User: The target is triosephosphate isomerase from Leptospira borgpetersenii serovar Hardjo-bovis.

Target sequence: MRKTVIAGNWKMNLSEKEALSLAHSIKEKIPAISKGRISMIFPSTLHLAGVAKILQGTEILVGAQNVYPSGLAAFTGETSPEQLKELGVKVVMIGHSERRQFLGETNSFCNEKIHFLLKNDFIVLYCVGETLMERESGKTFEVISSQIREGLKGIHSHSFSNLILAYEPVWAIGTGKVATPAQAQEVHFFIRKEIAGLFLGAKEIAESISILYGGSVKPDNIQTLLKEKDLDGGLVGGASQKIDTYAGLF

Starting minibinder: LRRVTITRKQLAFLIEELRALLRLMKRDRRRKRAAGGKGQTEEEKREQDEDIAFVEGYLAKLEAAYRNGEDPWDVLNDAQQEFLYDFFF

Co-folded model of the target and the binder:
Amino acid sequence: MRKTVIAGNWKMNLSEKEALSLAHSIKEKIPAISKGRISMIFPSTLHLAGVAKILQGTEILVGAQNVYPSGLAAFTGETSPEQLKELGVKVVMIGHSERRQFLGETNSFCNEKIHFLLKNDFIVLYCVGETLMERESGKTFEVISSQIREGLKGIHSHSFSNLILAYEPVWAIGTGKVATPAQAQEVHFFIRKEIAGLFLGAKEIAESISILYGGSVKPDNIQTLLKEKDLDGGLVGGASQKIDTYAGLF
Amino acid sequence: LRRVTITRKQLAFLIEELRALLRLMKRDRRRKRAAGGKGQTEEEKREQDEDIAFVEGYLAKLEAAYRNGEDPWDVLNDAQQEFLYDFFF
């Protein structure tokens, strides 16, 4: 049975005081209500050490929003997985739409990051999704197929146990339009099918991987979304940034 | 609503995404009306028209803010600000 994952992306939105306060509230409230569901949160880089310290000893996973795919090196401004391990950070989000769109990250660069992270025993949350312009042009599956096949190229089969995917229907994020559960399911099924085709024997691996929905996820719609066969949780922005709405996702 | 800085690059991207959204919404409306309105009550038709008009108004304000170098948070009404919030949070 695939695990249900509720992943909160804090982006660059919270002050340090707010991030630490939210981490304390999560520590106090989420373990009692999570019951078989995984909580992950992704604070801004400057808040990682403080948030990780607060959540130490809990089952709540703390992840980084980005990494550079190297050990300690002369890369001014970047963060190494080696530095993240020192904080007890075990998850990294790769390929978020904002990084692809505004920071120029390619599938090839995502592949480098994923390779390095999985070789070093990190959990990877790999984000895929088409833009509205790509969807309008009828290229949804072509774009997603290239993101999966290029992003996961050469990943060893045993490393897939540490891989989680998220589908970000960029067209549904922040526009007030919510993908119907059926629209989300269609793409999630396609993603799982693409993973099943990556190599001989990938079908069983594909059935075990959690694929999160990254559209507008709120307390009032998440249970309906999770009824779909291939939706295994949420990658949540704004609703993850307040304790009551985040708790409402469980 | 909490405000974050929106760069000109981010605003330009949102504008292009909303243009694409409007084209999809109008294409869906044409298709449903051509098919004899299967599954559409008069209330559903009205809501579809209202949704398109809302996105048209939202897009127009964002386009003007981009042209004028204005902060979109300052020109949008409360409902439009909620959509902007959803995009950036």

Reply: Every structure and binding effect discussed here is computed, not measured.

User: Does the binder swap p.Leu24Asn reduce binding to the target?

Reply: Yes, it sharply reduces predicted binding. Leu24, in binder helix 1, rests against target Glu136, whereas the variant has no reliable bound arrangement. Asparagine may be too small and polar to preserve that packing.

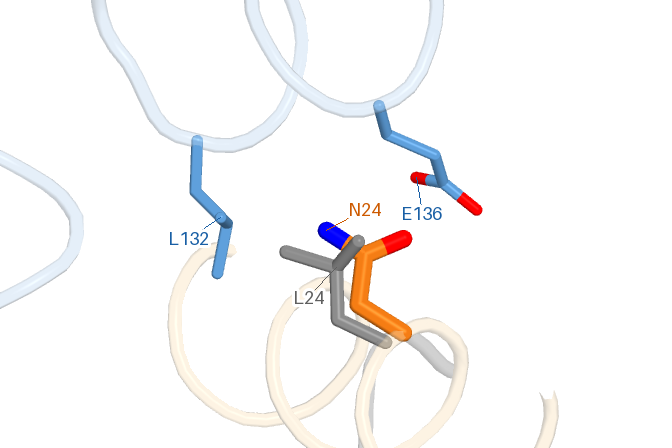
Binder swap p.Leu24Asn near target Leu132 and Glu136, with the old side chain gray, the new one orange and target residues blue. Dashes in these pictures mark polar contacts in a single prediction; the text follows the consensus of the predictions, so the two can differ.

User: Before I order p.Glu16Met/p.Ala20Asn/p.Arg27Asn, does it hurt binding?

Reply: Yes, predicted binding suffers badly. Along binder helix 1, Glu16 touches target Met133, Ala20 nestles against target Leu132, Met133 and Glu136, and Arg27 hydrogen-bonds to that glutamate's backbone. The variant cannot be placed confidently. Crowding at position 20 is plausible, but no swap can be singled out.

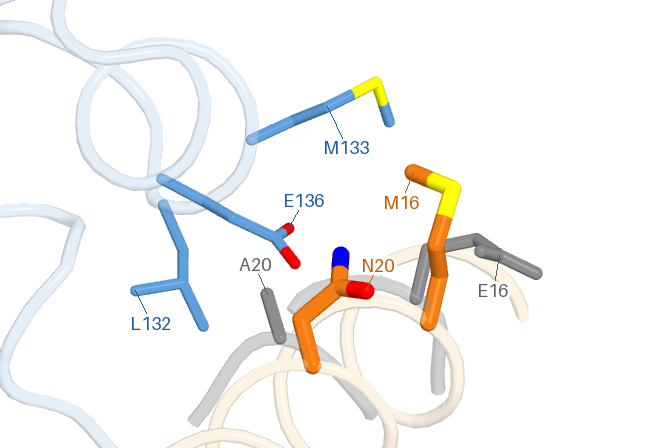
Swaps p.Ala20Asn and p.Glu16Met beside target Leu132, Met133 and Glu136.

User: Tell me whether p.Leu18Met improves affinity.

Reply: Yes, predicted affinity improves, and this becomes the parent sequence for subsequent swaps. In helix 1, Leu18 touches target Thr175, while methionine only grazes target Leu132. Binder Phe83 gains contact with target Ile173, though binder Phe89 loses a backbone hydrogen bond to target Gln241. Flexible methionine may let its neighbors settle better.

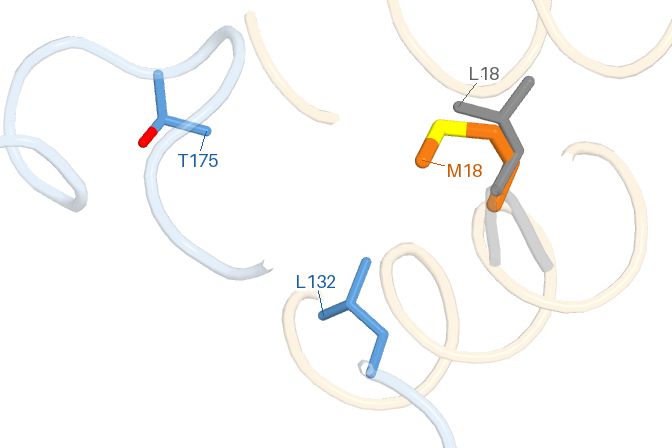
Swap p.Leu18Met with target Leu132 and Thr175.

User: What is your verdict on p.Glu17His: a help, a hindrance, or neither?

Reply: A major hindrance, by prediction. Glu17 in helix 1 lies against target Thr131 and Leu132 and hydrogen-bonds to the backbone of target Leu132 and Met133. With histidine, no convincing complex emerges, perhaps because a ring cannot reproduce the carboxylate's bonding geometry.

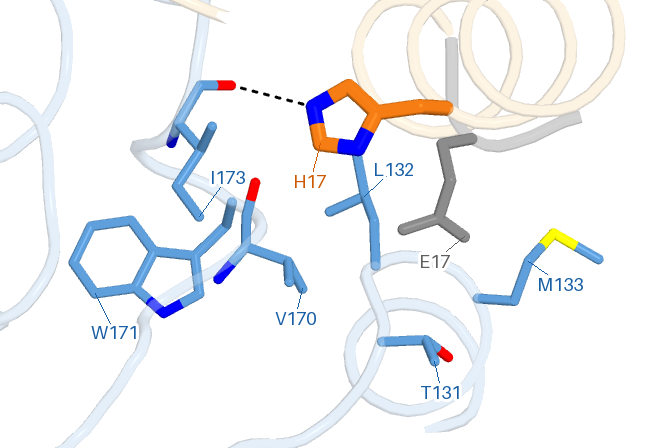
Swap p.Glu17His among target Thr131, Leu132, Met133 and Val170.

User: Any binding penalty from p.Glu44Thr?

Reply: None predicted, and no bonus either, so the parent sequence stays. Neither side chain at this helix 2 position makes lasting contact with the target.

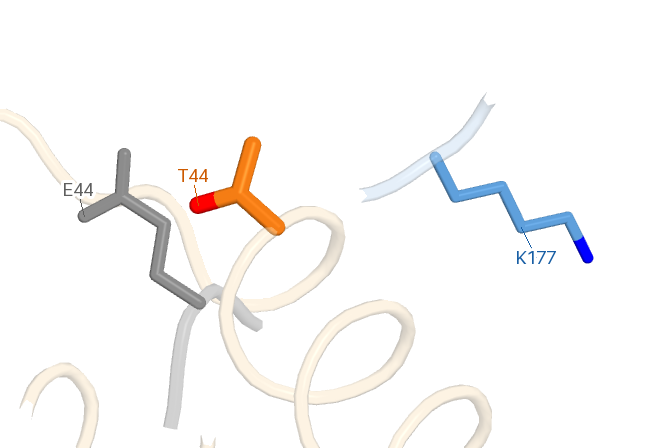
Swap p.Glu44Thr with target Lys177.

User: Does p.Lys9His/p.Glu17Ala/p.Asp51Tyr reduce binding?

Reply: Yes, modelled binding falls steeply, leaving no dependable placement. In the parent sequence, Lys9 touches target Phe102 and Asp51 touches target Thr175. Alanine cannot make binder Glu17's side-chain hydrogen bonds, a likely cost, though the other swaps may contribute.

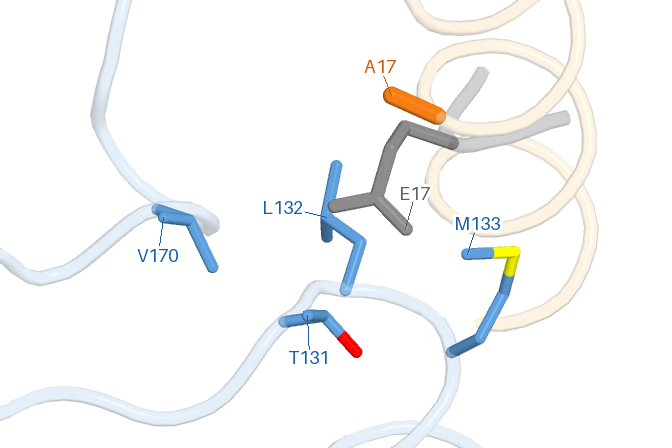
Swap p.Glu17Ala near target Thr131, Leu132, Met133 and Val170.

User: Before p.Asp78Glu goes on the order sheet, does it hurt binding?

Reply: No, it is predicted to be essentially neutral and is not kept. Neither acid at this helix 3 position steadily engages the target.

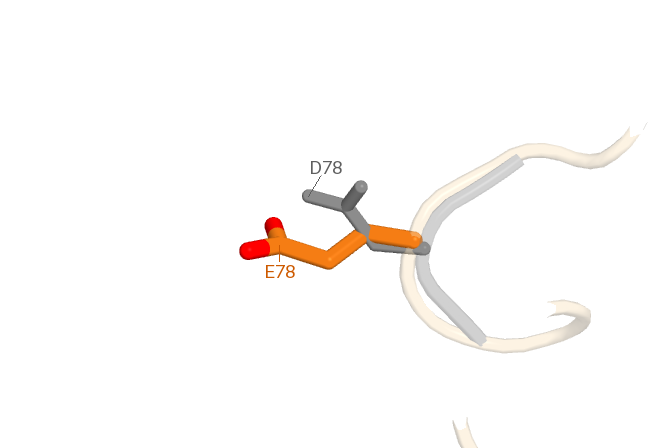
Swap p.Asp78Glu, with no target residue close enough to draw.

User: Does p.Leu24Ile/p.Gly57Arg/p.Phe89Val improve affinity?

Reply: Yes, computed affinity improves, and all three enter the parent sequence. Ile24 retains leucine's contact with target Glu136, while position 57 in helix 2 has no steady target partner either way. At the binder's tail, Val89 trades phenylalanine's packing against target Asn13 for hydrogen bonds from its own backbone to target Asn13 and Gln241, keeping the one to target Gly238. This variant alone cannot apportion credit.

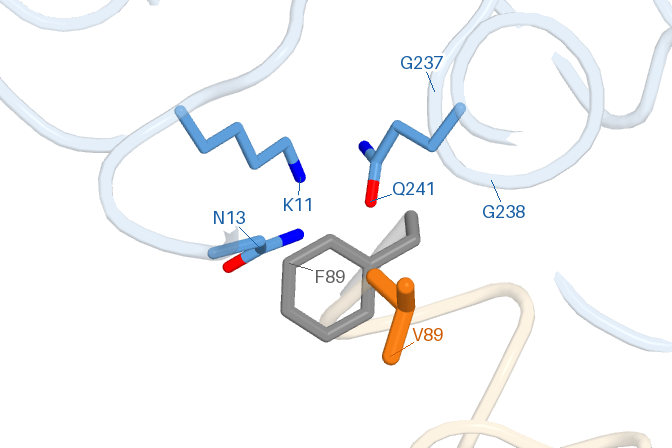
Swap p.Phe89Val with target Asn13, Gly238 and Gln241.

User: Is the reversal p.Val89Phe a help, a hindrance, or neither?

Reply: A predicted hindrance, so valine earns its place. Phenylalanine touches target Asn13, Gly238 and Gln241, and its backbone bonds to target Lys11, but the bonds to Asn13 and Gln241 disappear. Binder Val4, Tyr85 and Asp86 also lose contacts with target Asn13, Gly238 and Ser216, respectively. The bulky ring seems to unseat its neighbors.

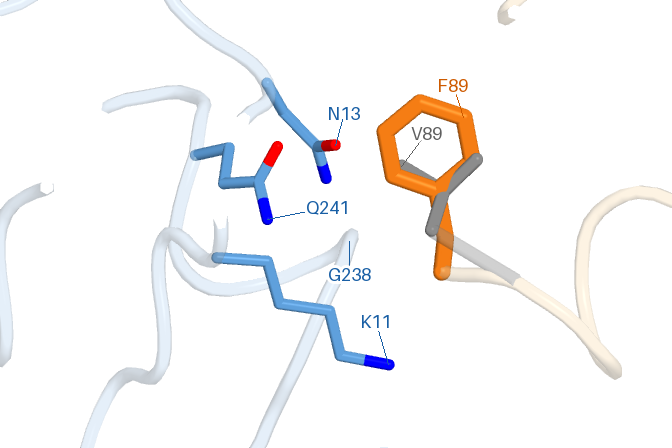
Swap p.Val89Phe with target Lys11, Asn13, Gly238 and Gln241.

User: Any penalty from p.Glu47Arg?

Reply: None expected, and no gain, so Glu47 stays. Arginine gives up this helix 2 residue's salt bridge to target Lys177, suggesting that the bridge is dispensable.

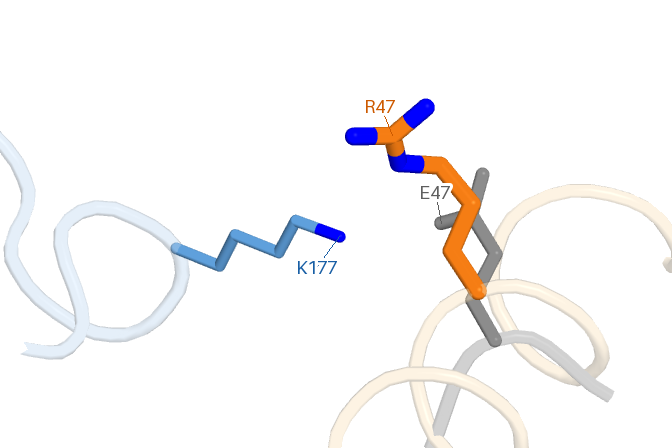
Swap p.Glu47Arg near target Lys177.

User: Does p.Phe13Asn reduce binding?

Reply: Yes, predicted binding drops. Phe13 in helix 1 sits against target Gln101, Phe102 and Thr131. Asparagine touches the first two and hydrogen-bonds to Gln101, but binder Glu17 loses its contact with target Thr131 and its bond to target Met133, and binder Ala20 leaves target Glu136. The ring probably helps seat the helix.

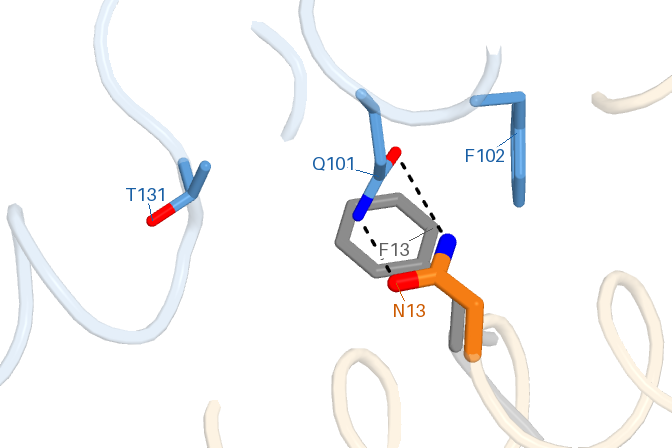
Swap p.Phe13Asn beside target Gln101, Phe102 and Thr131.

User: Before I order p.Asp51Gln, does it hurt binding?

Reply: No, modelled binding holds, and the parent sequence is unchanged. Asp51 in helix 2 forms a salt bridge with target Lys177, which neutral glutamine merely brushes. Binder Glu47's bridge goes too, so charge pairing with this lysine apparently adds little.

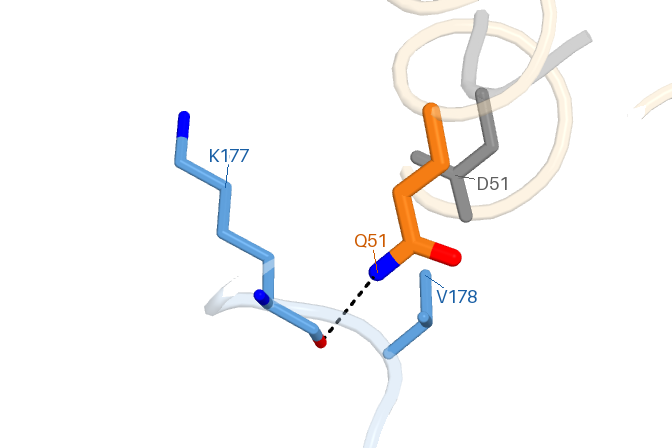
Swap p.Asp51Gln near target Lys177 and Val178.

User: Tell me whether p.Phe13Ser improves affinity.

Reply: No, predicted affinity drops. Serine hydrogen-bonds to target Gln101 and touches target Phe102, but misses target Thr131, and binder Glu17 and Ala20 lose the same contacts as with asparagine. Again, a hydrogen bond seems poor compensation for a broad ring.

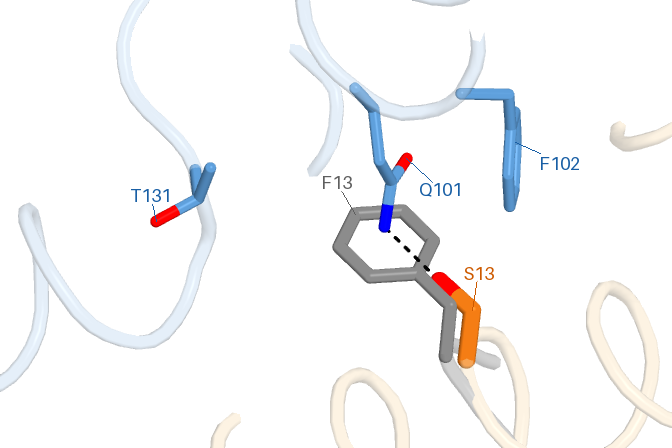
Swap p.Phe13Ser beside target Gln101, Phe102 and Thr131.

User: Your verdict on p.Glu17Asn/p.Arg23Lys/p.Phe83Ser: help, hindrance, or neither?

Reply: A large predicted hindrance. The shorter Asn17 still touches target Leu132 but lacks both of glutamate's hydrogen bonds. Lys23 touches target Glu136 without arginine's salt bridge, although binder Arg27 gains one there. Ser83 keeps contact with target Gly174, loses target Thr175 and bonds to the backbone of target Gly176. Any of these losses could contribute.

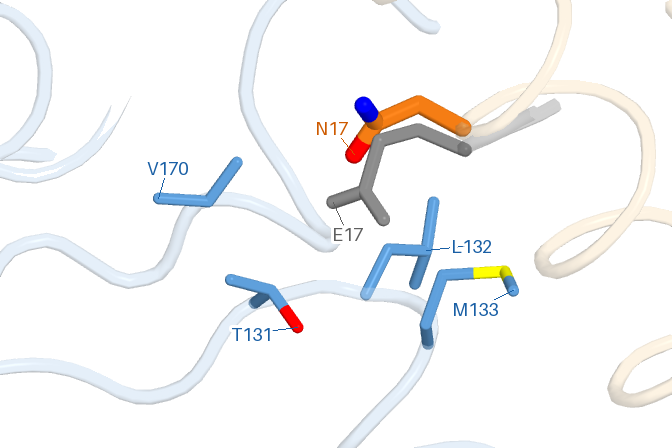
Swap p.Glu17Asn with target Thr131, Leu132, Met133 and Val170.

User: Any binding penalty from p.Lys9Ser/p.Phe13Met/p.Met18Phe?

Reply: Yes, a heavy computed penalty. Ser9 scarcely reaches target Phe102, Met13 keeps only that residue of the ring's three partners, and Phe18 meets target Ile173 rather than Leu132. Binder Glu17 and Ala20 shed the same contacts as in the other position 13 variants, which implicates the missing ring without isolating it.

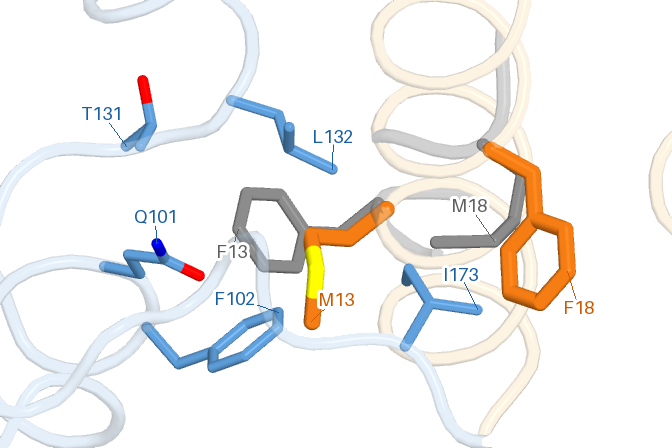
Swaps p.Phe13Met and p.Met18Phe among target Gln101, Phe102, Thr131, Leu132 and Ile173.

User: Does p.Phe87Trp reduce binding?

Reply: No, it increases predicted binding and joins the parent sequence. Phe87 in helix 3 touches target Val170 and Ile173, whereas tryptophan spans target Leu132 and Ile173. Its larger ring may better cover these nonpolar side chains from two separate target segments.

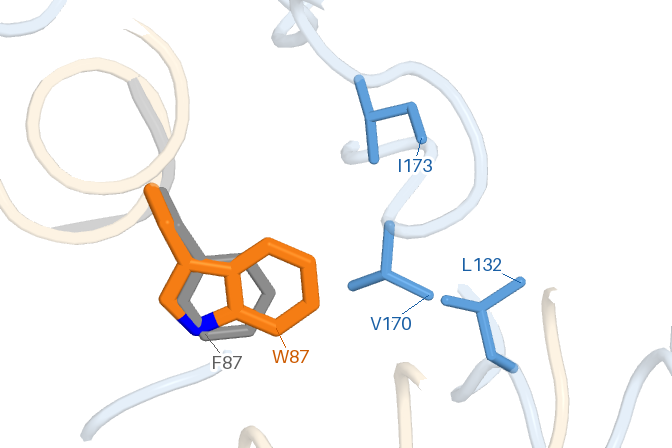
Swap p.Phe87Trp with target Leu132, Val170 and Ile173.

User: Before I add p.Asp86Lys to the order, does it hurt binding?

Reply: Yes, predicted binding suffers, so Asp86 stays. This helix 3 aspartate hydrogen-bonds to target Ser216 and forms a salt bridge with target Lys218. Lysine loses both and puts two positive charges close together, probably causing repulsion.

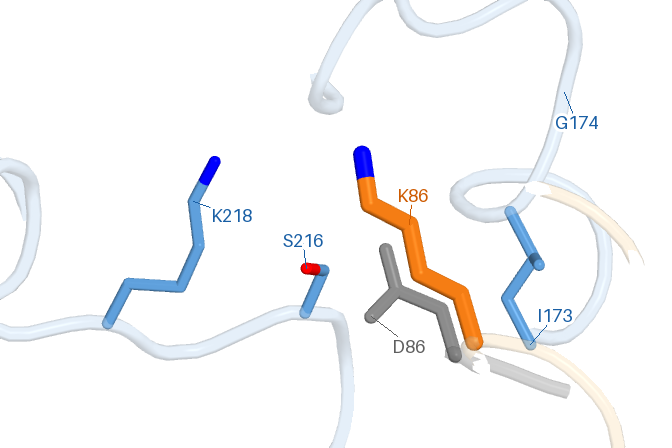
Swap p.Asp86Lys near target Ser216 and Lys218.

User: Which design comes out best?

Reply: The one carrying p.Leu18Met/p.Leu24Ile/p.Gly57Arg/p.Phe87Trp/p.Phe89Val, which has a confidently modelled interface and far better predicted binding than the start.

Its sequence: LRRVTITRKQLAFLIEEMRALLRIMKRDRRRKRAAGGKGQTEEEKREQDEDIAFVERYLAKLEAAYRNGEDPWDVLNDAQQEFLYDWFV

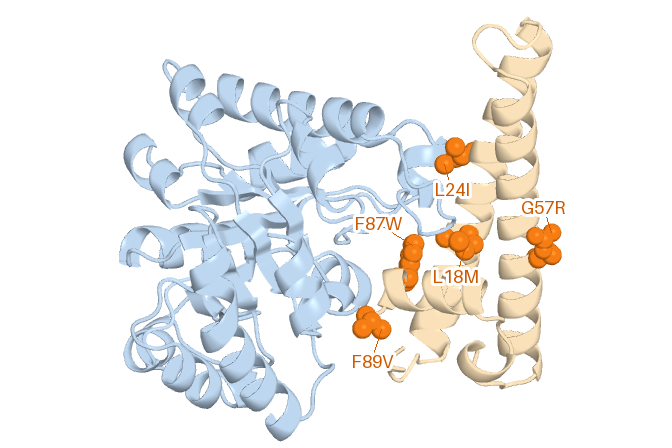
The whole final complex, with the target pale blue, the binder pale orange and side chains that differ from the start as orange spheres.

User: What does this target want from a binder?

Reply: On binder helix 1, the predictions favor an aromatic Phe13 against target Gln101 and Phe102, Glu17 bonding to the backbone of target Leu132 and Met133, a flexible Met18, and leucine or isoleucine at 24 beside target Glu136. The binder's small Ala20 and its arginines at 23 and 27 also meet that glutamate, though they change only in combinations.

At the binder's other end, they favor an acidic Asp86 facing target Ser216 and Lys218, a broad Trp87 over target Leu132 and Ile173, and a compact Val89 whose backbone does the hydrogen bonding.

They disfavor small polar residues at binder position 13, replacing Glu17, asparagine at 24, lysine at 86 and phenylalanine at 89. The single swaps at 44, 47, 51 and 78 make little predicted difference, even when they remove salt bridges to target Lys177.